Engineer: This site mixes two kinds of chemistry. An exposed aromatic ring and several nonpolar side chains want greasy cover, while lysines, an arginine and open backbone groups want polar or charged partners. A small binder has to serve both. The target is a thioredoxin-dependent peroxiredoxin from the Parcubacteria group, one of a family of enzymes that break down peroxides.

Target sequence: MIGNPAPDFALKDQAGKLRSLSDWRGSWIVLYFYPKDMTSGCTLEAQEFRDHEYELDDLGAEVVGVSADSVKSHKDFCDNQNLAFTLLSDPDGEVCRMYDVWREKNVFGAKTAGIERTTFLIDPEGKIAKLYSNVKPMGHAMKVIEDIKGLEKKVN

Starting binder, 64 residues in three helices: SPPEEEVEKLIKDFGDPENLLDQLEDMLEEGEEKGDLSEEQLEKIRYAIEYLARKIEEEEEANQ

Modelled complex:
């Protein structure tokens, strides 16, 4: 996947507006997949992206979150946590499967399935520059910011 | 084996305590509504949530 165009898709954001990946062409795109609105780790991850808004904006980077939650749930999450960036609703899991972030796990004898916390850093040309698998929420926003800076230095 | 050991193995599988916590929170909510988890499973989930919350808090304090 790294070095290849990010797969195209269109999903509704928290305002019910249909958004496609090309909406952000020309910017770095921090496309992050997270398990579920309002859970502790997902809240922490969203808060850290929110809290680094100026640094991300200064780099020309757009944060775009994806989960299987509804448009209404995303709206409530954004309102609850003061999130200004985009959350996209993938209720059928189609985009999550397209990006291969859907996982099955066994937890205390119960078989469960869900989104593995994963981030795709997409460059301004729409190519996947970096993949972060099984992401630790704490410190992730800063790590992504550092990586964008590093990639920009390599280009001159 | 002790409950702590089961939780620590799951942390490794999920890559981080926060990731496991998210999964357990979702499972607890769904399991209480649908009744598709045993009392033993629910008890383990509740224990693990408390264990993870404390572990995460301790980690945050150590990193200050």
């Amino acid at each position: 996947m790294i070095g290849n165009p990010a797969p195209d898709f269109a999903l509704k954001d928290q305002a019910g507006k249909l958004r496609s990946l090309s909406d952000w062409r020309g910017s770095w795109i921090v496309l992050y997949f997270y398990p579920k609105d309002m859970t502790s780790g997902c809240t922490l991850e969203a808060q850290e992206f929110r809290d680094h808004e100026y640094e991300l904006d200064d780099l020309g980077a757009e944060v775009v979150g994806v989960s299987a939650d509804s448009v209404k749930s995303h709206k409530d999450f954004c309102d609850n946590q003061n999130l200004a960036f985009t959350l996209l609703s993938d209720p059928d899991g189609e985009v999550c499967r397209m990006y291969d972030v859907w996982r099955e796990k066994n937890v205390f004898g119960a078989k469960t399935a869900g989104i593995e916390r994963t981030t795709f850093l997409i460059d301004p040309e729409g190519k996947i520059a970096k993949l972060y698998s099984n992401v630790k929420p704490m410190g992730h926003a800063m790590k992504v910011i550092e990586d964008i800076k590093g990639l920009e230095k390599k280009v001159n | 084996s002790p409950p702590e050991e089961e939780v620590e193995k799951l942390i490794k599988d999920f890559g981080d305590p926060e990731n496991l916590l998210d999964q357990l929170e979702d499972m607890l909510e769904e399991g209480e509504e649908k009744g598709d988890l045993s009392e033993e499973q629910l008890e383990k989930i509740r224990y693990a949530i408390e264990y993870l919350a404390r572990k995460i808090e301790e980690e945050e304090e150590a990193n200050q």

Analyst: One caution applies throughout: the structures and the binding outcomes here are all computed, and none of them is a laboratory measurement. The starting binder is the first reference. Each candidate is compared with the reference of the moment and replaces it only if it is predicted to bind better.

Engineer: Begin with D13E, near the end of helix 1. It keeps the negative charge and lengthens the side chain. What happens?

Analyst: Predicted affinity is about the same, so the reference stays as it is. In the reference, the binder's Asp13 forms a salt bridge with the target's Lys105, and its backbone hydrogen-bonds to that same lysine. Glu13 keeps the backbone bond and rests against Lys105, though the salt bridge is no longer seen. The surviving backbone bond may be why so little changes.

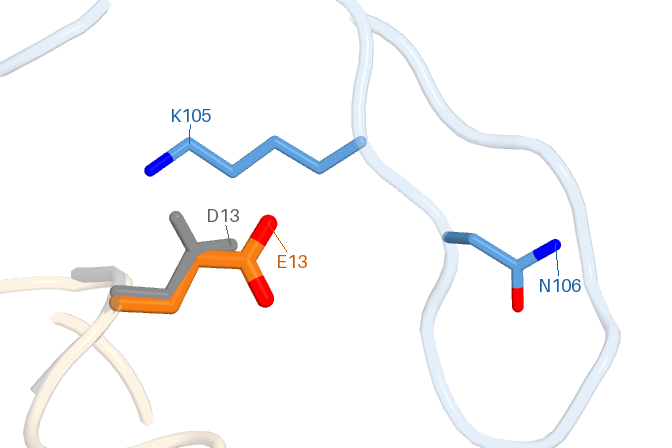
Close-up of D13E with the old side chain in gray, the new one in orange and the target's residues, Lys105 and Asn106, in blue. Each close-up shows one of several predicted models, with close polar atoms joined by dashes; the text goes by what most predictions agree on, which may be fewer bonds.

Engineer: Next is E25T in helix 2, a charged side chain traded for a short, neutral one.

Analyst: This candidate is a far poorer predicted binder, and the swap is dropped. The binder's Glu25 hydrogen-bonds to both the side chain and the backbone of the target's Ser40; Thr25 has no lasting contact. Nearby, Asp22 no longer packs against Gly41, nor Leu24 against Phe108, nor Glu60 against Met138. Threonine is probably too short to replace what glutamate does at Ser40.

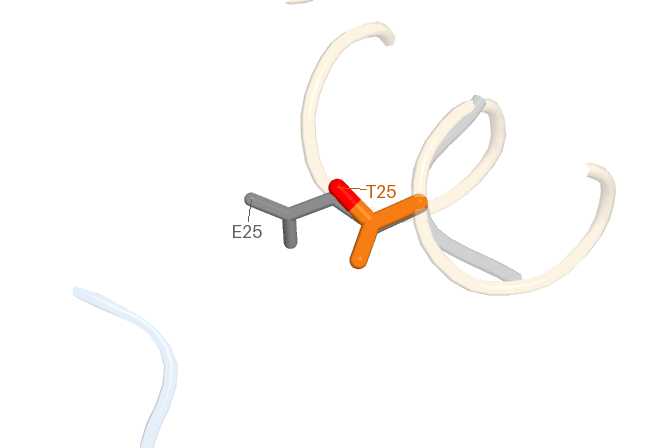
Close-up of E25T, with the old binder laid onto the new pose; no target residue is close enough to be drawn.

Engineer: Now four swaps together: L10T in helix 1, E25M and D26E in helix 2, and K44R in helix 3.

Analyst: Predicted affinity is far lower, and the reference is unchanged. The model finds no reliable placement for this candidate, so its new contacts can't be read. At stake are Leu10's packing on the target's Val107 and Phe108, Glu25's hydrogen bonds to Ser40, Asp26's salt bridge with Lys36 and Lys44's packing on Phe108. With four swaps at once, the loss can't be assigned to any one of them.

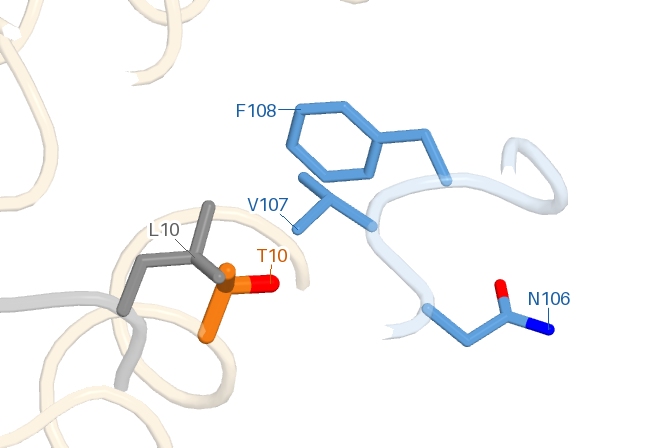
Close-up of L10T, with the target's Asn106, Val107 and Phe108.

Engineer: What about L37A, in a loop? It trims a nonpolar side chain down to a methyl group.

Analyst: It is a poorer predicted binder, plainly so, and Leu37 stays. Yet the binder's Leu37 only grazes the target's Ala110, and Ala37 has no steady contact at all. Asp13's salt bridge with Lys105 also disappears, but D13E loses that bridge at no predicted cost. The contacts don't really explain this result.

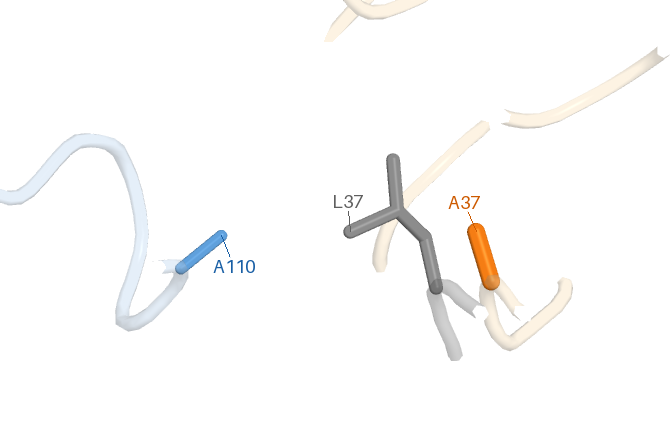
Close-up of L37A, with the target's Ala110.

Engineer: N19Q, in helix 2, keeps the amide and adds one carbon to the side chain. Does that matter?

Analyst: Very much: predicted affinity is far lower, and Asn19 is kept. The binder's Asn19 hydrogen-bonds to the target's Arg117 and to the backbone of Val135. Gln19 merely brushes Ile115 and Arg117. Asp13's salt bridge with Lys105 goes too, along with Glu18's packing on Gly41 and Leu24's on Phe108. Since the amide is the same, the extra length is the likely culprit.

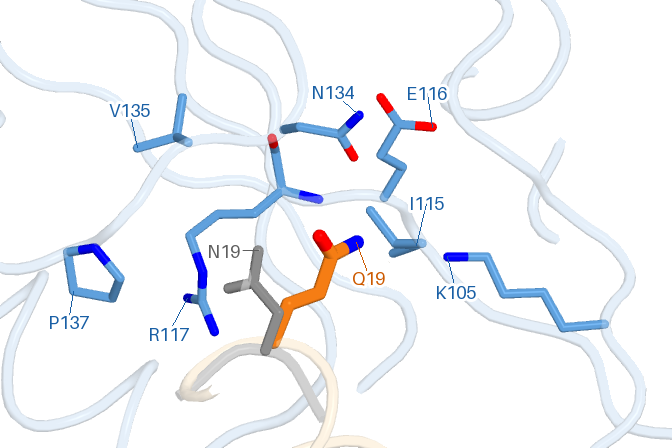
Close-up of N19Q, with target residues including Lys105, Arg117, Asn134 and Val135.

Engineer: Q23K, also in helix 2, swaps a neutral amide for a longer, positively charged side chain.

Analyst: This candidate is a better predicted binder and becomes the reference. The binder's Gln23 makes one hydrogen bond, to the target's Thr112. Lys23 keeps that bond, packs against Thr112 as well, and adds a hydrogen bond to the backbone of Ala113. Asp13 now also packs on Lys105. Lysine's greater reach probably accounts for the added contacts.

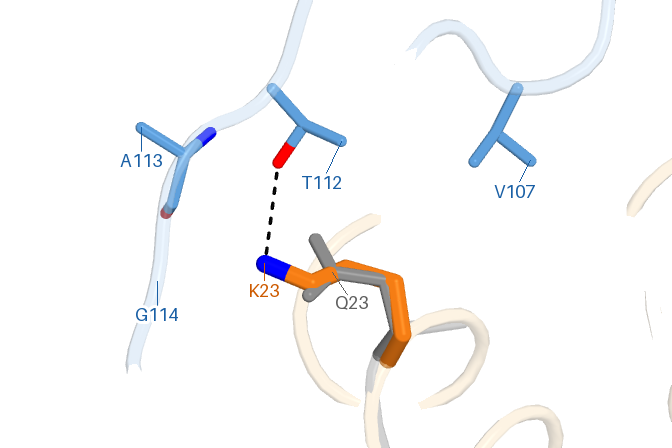
Close-up of Q23K, with the target's Val107, Thr112, Ala113 and Gly114.

Engineer: With Lys23 in place, consider D22Q, K23N and E25L in helix 2 together with K44I in helix 3.

Analyst: The combination is a far poorer predicted binder, so the Lys23 reference stands. No trustworthy arrangement emerges, and the new contacts stay unknown. The binder's Asp22 has the most to lose: it forms a salt bridge with the target's Arg117, hydrogen-bonds to Thr39 and to the backbone of Ser40, Gly41 and Cys42, and packs on Thr39 and Gly41. D22Q removes the negative charge facing Arg117, which may hurt, but the four swaps can't be separated.

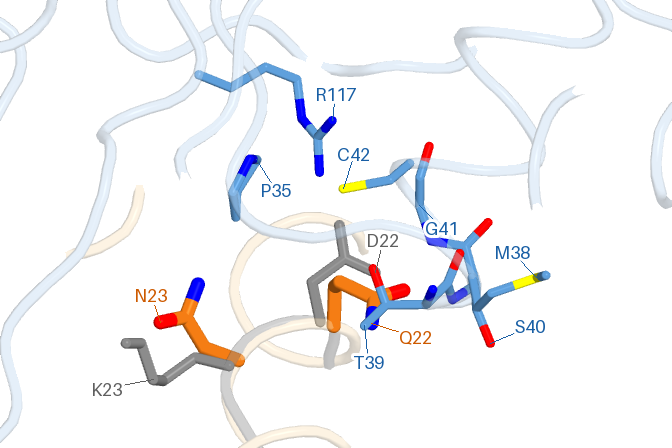
Close-up of D22Q and K23N, laid onto the earlier design's pose, with target residues including Thr39, Ser40, Cys42 and Arg117.

Engineer: Does D13E behave differently now that the reference carries Lys23?

Analyst: No, the two are level in predicted affinity, and Asp13 remains. This time Glu13 reproduces every contact of Asp13 with the target's Lys105: the backbone hydrogen bond, the packing and the salt bridge. Like charge in a like place probably explains the tie.

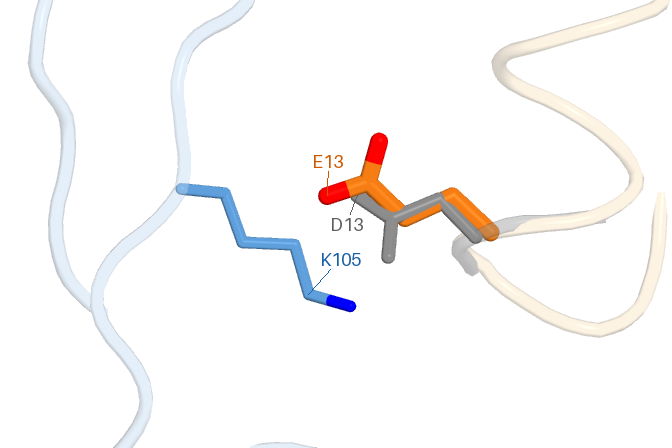
Close-up of D13E in the Lys23 background, with the target's Lys105.

Engineer: Then A48M in helix 3, which puts a long, nonpolar side chain where there is only a methyl group.

Analyst: Predicted affinity is far lower, and Ala48 is retained. Both the binder's Ala48 and its replacement pack on the target's Phe108, and Glu25 even gains packing on Ser40. The listed contacts therefore don't show the cost. Methionine's bulk may be hard to fit between helix 3 and the ring.

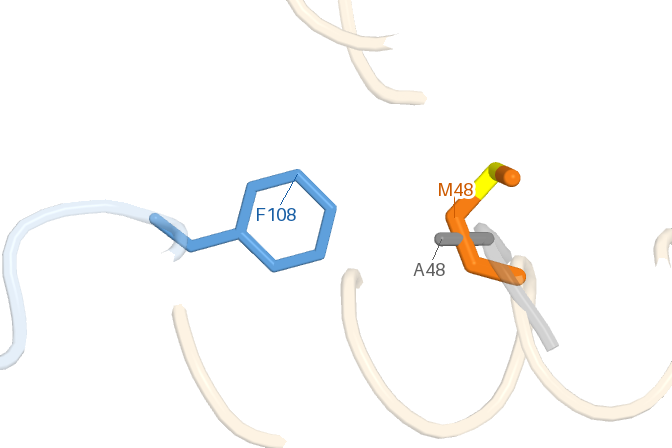
Close-up of A48M, with the target's Phe108.

Engineer: Four more at once: L10Q in helix 1, E18D and E25T in helix 2, and A48I in helix 3.

Analyst: It is a far poorer predicted binder, and nothing is carried forward. Again the model can't settle on how the candidate sits. In the reference, Leu10 packs on the target's Val107 and Phe108, Glu18 on Pro137 and Ala48 on Phe108, while Glu25 hydrogen-bonds to Ser40. E25T alone is already far poorer in the starting binder, so it is a likely contributor; the share of the other three is open.

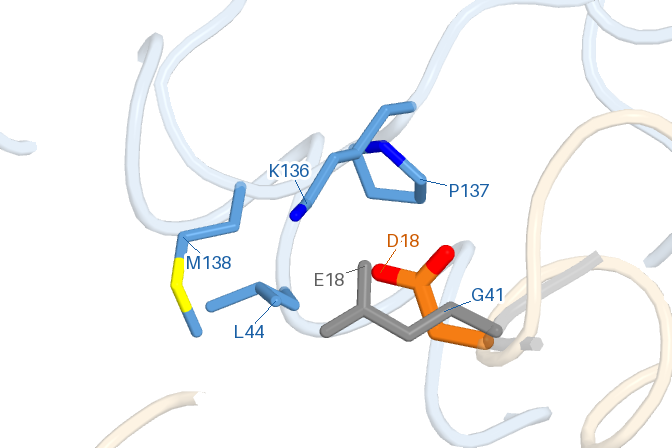
Close-up of E18D, laid onto the earlier design's pose, with the target's Gly41, Leu44, Lys136, Pro137 and Met138.

Engineer: I45V, in helix 3, takes one carbon off a branched nonpolar side chain. Is it noticed?

Analyst: Hardly: predicted affinity is about equal, and the reference keeps Ile45. Either residue packs on the target's Phe108. Both are branched and nonpolar, so the ring probably gets similar cover.

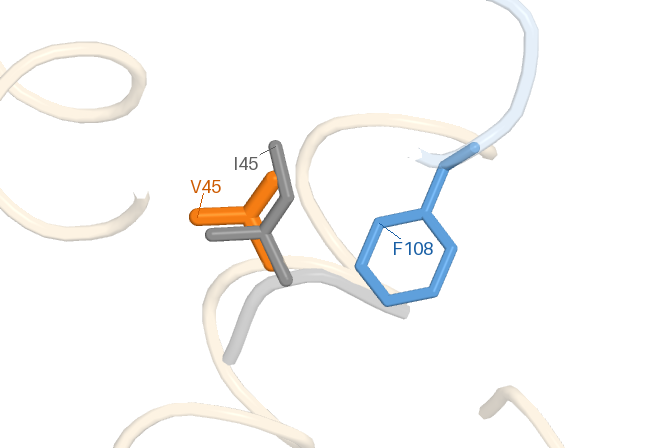
Close-up of I45V, with the target's Phe108.

Engineer: Back to position 48 with A48E, which brings in length and a negative charge.

Analyst: This is a far poorer predicted binder, and Ala48 holds its place. The reference has Ala48 packed on the target's Phe108; with Glu48, the model no longer places the binder with any confidence. Bulk is the feature that Glu48 shares with Met48, so size may be the trouble here, with the charge perhaps adding to it.

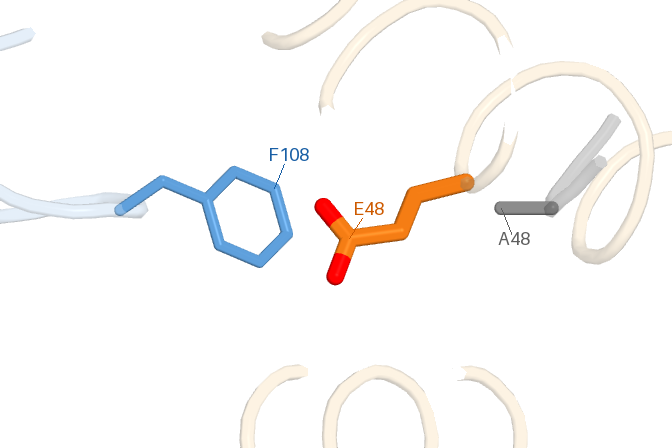
Close-up of A48E, with the target's Phe108.

Engineer: Another set: L10V and F14Y in helix 1, with E18D and L21F in helix 2.

Analyst: Predicted affinity is far lower, and the reference is untouched. Val10 still packs on the target's Phe108 but not on Val107. Tyr14 keeps Phe14's packing on Lys105 and Val107, and its backbone gains a hydrogen bond to Lys105. Asp18 loses Glu18's packing on Pro137 and only skims Gly41, while Phe21 loses Leu21's packing on Ser40. Asp13, not itself altered, gives up all its contacts with Lys105. Which swap is to blame can't be told.

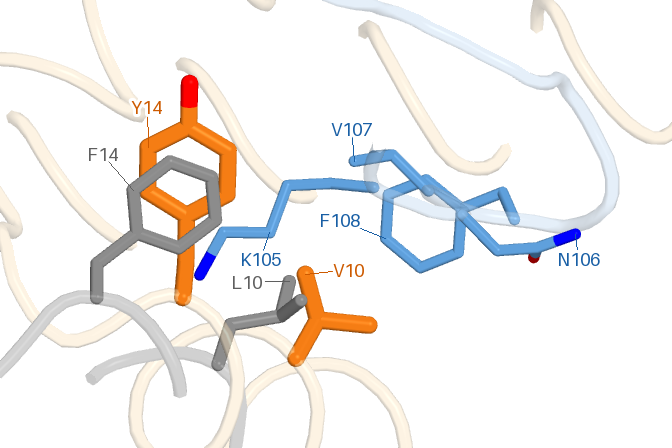
Close-up of F14Y and L10V, with the target's Lys105, Asn106, Val107 and Phe108.

Engineer: E18F replaces an acid at the start of helix 2 with a large aromatic side chain. How does that fare?

Analyst: It is a better predicted binder and the new reference, now with Lys23 and Phe18. The binder's Glu18 packs only on the target's Pro137. Phe18 keeps that contact and spreads over Ser40, Gly41, Leu44 and Met138. A broad nonpolar ring probably suits a patch that includes leucine, proline and methionine better than a charged side chain does.

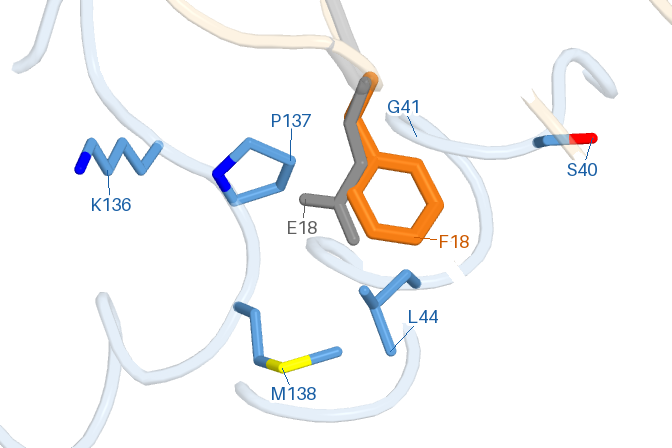
Close-up of E18F, with the target's Ser40, Gly41, Leu44, Lys136, Pro137 and Met138.

Engineer: On top of Phe18, try N19W, D22E and D26S in helix 2, plus L37N in the loop.

Analyst: The result is a far poorer predicted binder, and all four swaps are discarded. The model offers no dependable position, so only the old contacts can be described. Asn19 hydrogen-bonds to the target's Arg117 and the backbone of Val135; Asp22 holds Arg117, Thr39 and the backbone from Ser40 to Cys42; Asp26 forms a salt bridge with Lys36; Leu37 scarcely meets Ala110. N19Q alone is far poorer earlier, which makes position 19 a suspect, but this set doesn't isolate it.

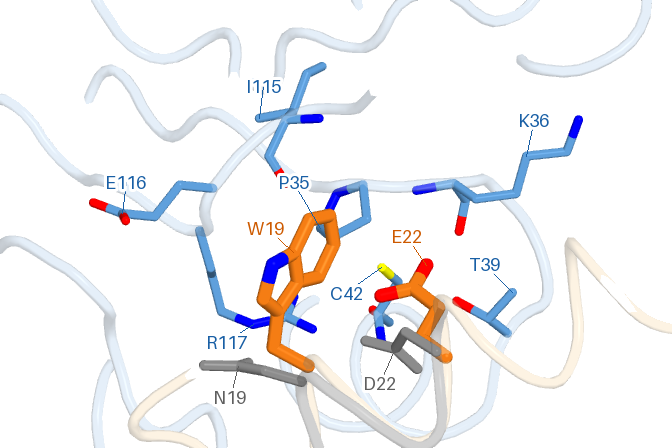
Close-up of D22E and N19W, laid onto the earlier design's pose, with target residues including Lys36, Thr39, Cys42 and Arg117.

Engineer: D13N removes the charge at position 13 and nearly keeps the size. Is the charge needed?

Analyst: Apparently not, since predicted affinity is about the same; the reference still keeps Asp13. Asn13 loses the salt bridge and the packing on the target's Lys105, but its backbone hydrogen bond to that lysine remains. That bond persists with Asp, Glu and Asn alike, which may be why all three come out even.

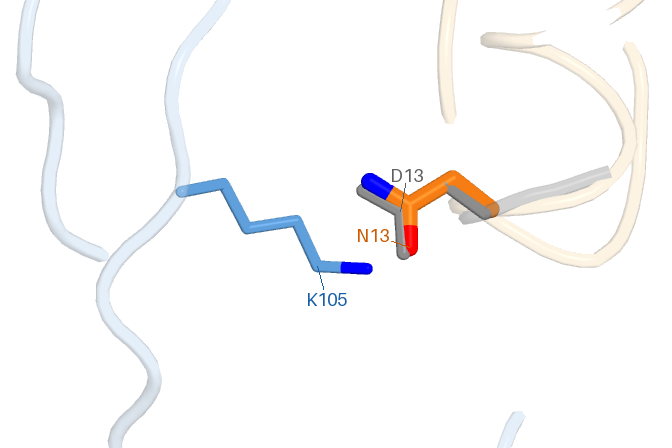
Close-up of D13N, with the target's Lys105.

Engineer: N63A sits near the far end of helix 3. Does anything depend on it?

Analyst: Nothing visible does. The candidate matches the reference in predicted affinity, and Asn63 stays. Neither Asn63 nor Ala63 makes a steady contact with the target, which fits the lack of change.

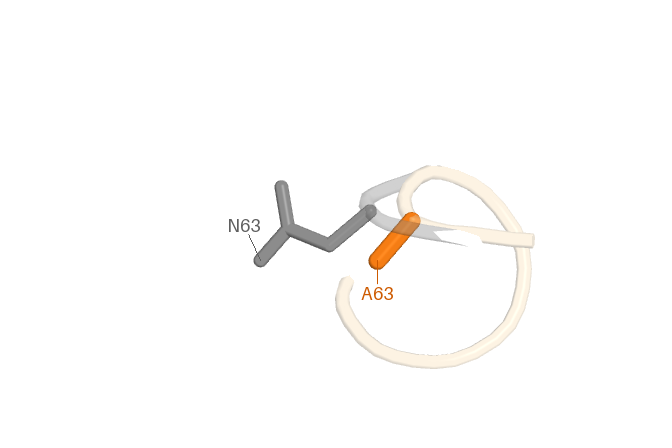
Close-up of N63A; no target residue is close enough to be drawn.

Engineer: D16N, in the loop after helix 1, takes a negative charge away from near a target lysine.

Analyst: Predicted affinity doesn't move appreciably, so Asp16 remains in the reference. Asn16 still packs on the target's Lys136 and adds a hydrogen bond to the backbone of Val135. Around it, Phe18 gains packing on Lys136 but loses Ser40, and Glu59 forms a salt bridge with Lys136. These changes may offset one another.

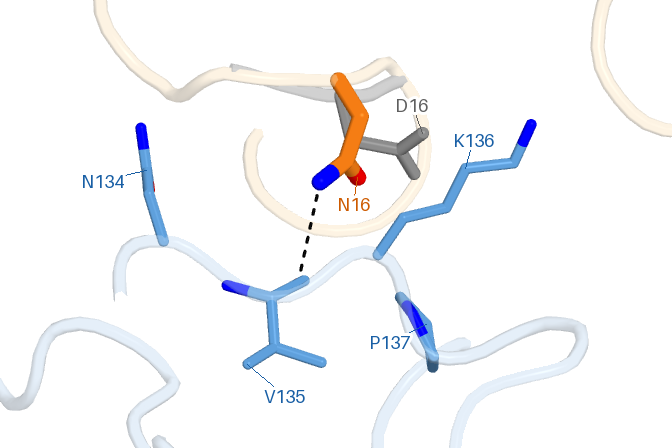
Close-up of D16N, with the target's Asn134, Val135, Lys136 and Pro137.

Engineer: Now D16N comes with company: E4D in helix 1, L21V in helix 2 and E60I in helix 3.

Analyst: Together they make a better predicted binder, and all four are carried forward. Position 4 has no steady contact before or after. Asn16 packs on the target's Lys136, as Asp16 does. Val21 and Ile60 touch their neighbors more lightly than Leu21 and Glu60, which pack on Ser40 and Met138. Elsewhere, Phe14's backbone and Asn19 each gain a hydrogen bond to Asn134, and Phe18 moves its packing from Ser40 and Gly41 to Lys136. D16N alone makes no clear difference, so it doesn't explain the gain by itself; how the others share it is unknown.

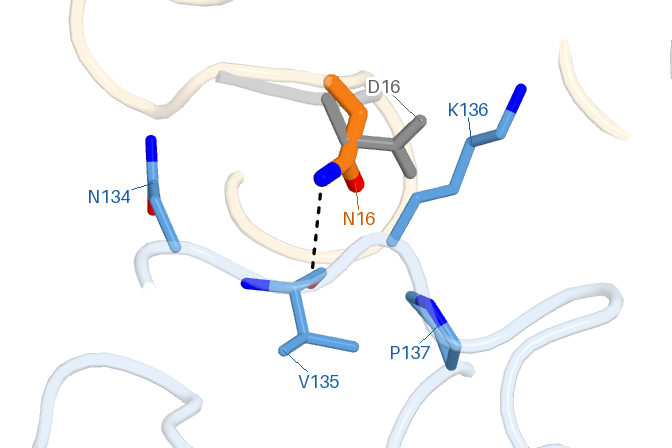
Close-up of D16N in the four-swap candidate, with the target's Asn134, Val135, Lys136 and Pro137.

Engineer: Which design is the best overall, and how far is it from the starting binder?

Analyst: It is that last candidate, carrying Q23K, E18F, E4D, D16N, L21V and E60I. Its predicted affinity is far higher than the starting binder's, and the model is confident of its interface.

Final binder sequence: SPPDEEVEKLIKDFGNPFNLVDKLEDMLEEGEEKGDLSEEQLEKIRYAIEYLARKIEEEIEANQ

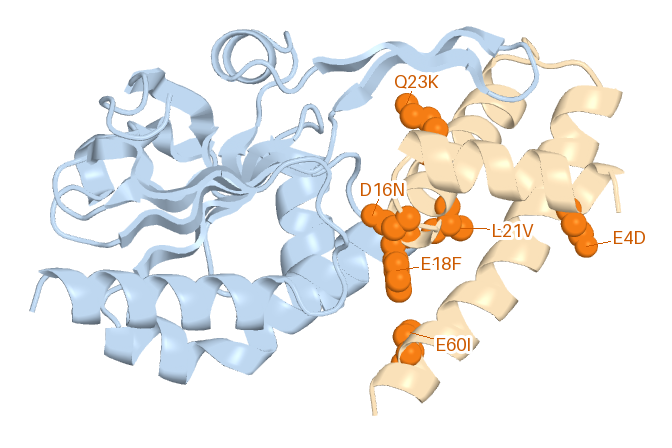
The whole final complex, with the target in pale blue, the binder in pale orange and the side chains that differ from the start as orange spheres.

Engineer: So what does this target want from a binder?

Analyst: The predictions favor a helix 2 that carries most of the polar work. Position 19 wants asparagine, for Arg117 and the Val135 backbone; one extra carbon is costly. Position 25 wants glutamate for Ser40, and threonine fails there. Position 23 favors lysine over glutamine, reaching Thr112 and the Ala113 backbone. Asp22 has the richest set of contacts, centered on Arg117 and the backbone from Ser40 to Cys42, and Asp26 pairs with Lys36. Keeping both acids looks prudent, though they are altered only in groups.

Engineer: And the greasy side?

Analyst: Position 18 favors a large aromatic side chain over glutamate, covering Leu44, Pro137 and Met138. Around the target's Phe108, helix 3 should stay small at position 48: methionine and glutamate are both far poorer there. Position 45 accepts isoleucine or valine. Leu10 and Phe14 cover Phe108, Val107 and Lys105, but their swaps come only in losing groups, so their own worth is unproven. Leu37 is better left alone than cut to alanine, for reasons the contacts don't show.

Engineer: Where is there freedom?

Analyst: Position 13 takes Asp, Glu or Asn with little predicted change, and D16N and N63A are neutral on their own. What the predictions warn against is bulk at position 48, and shortening Glu25 or lengthening Asn19 where they hydrogen-bond to the target.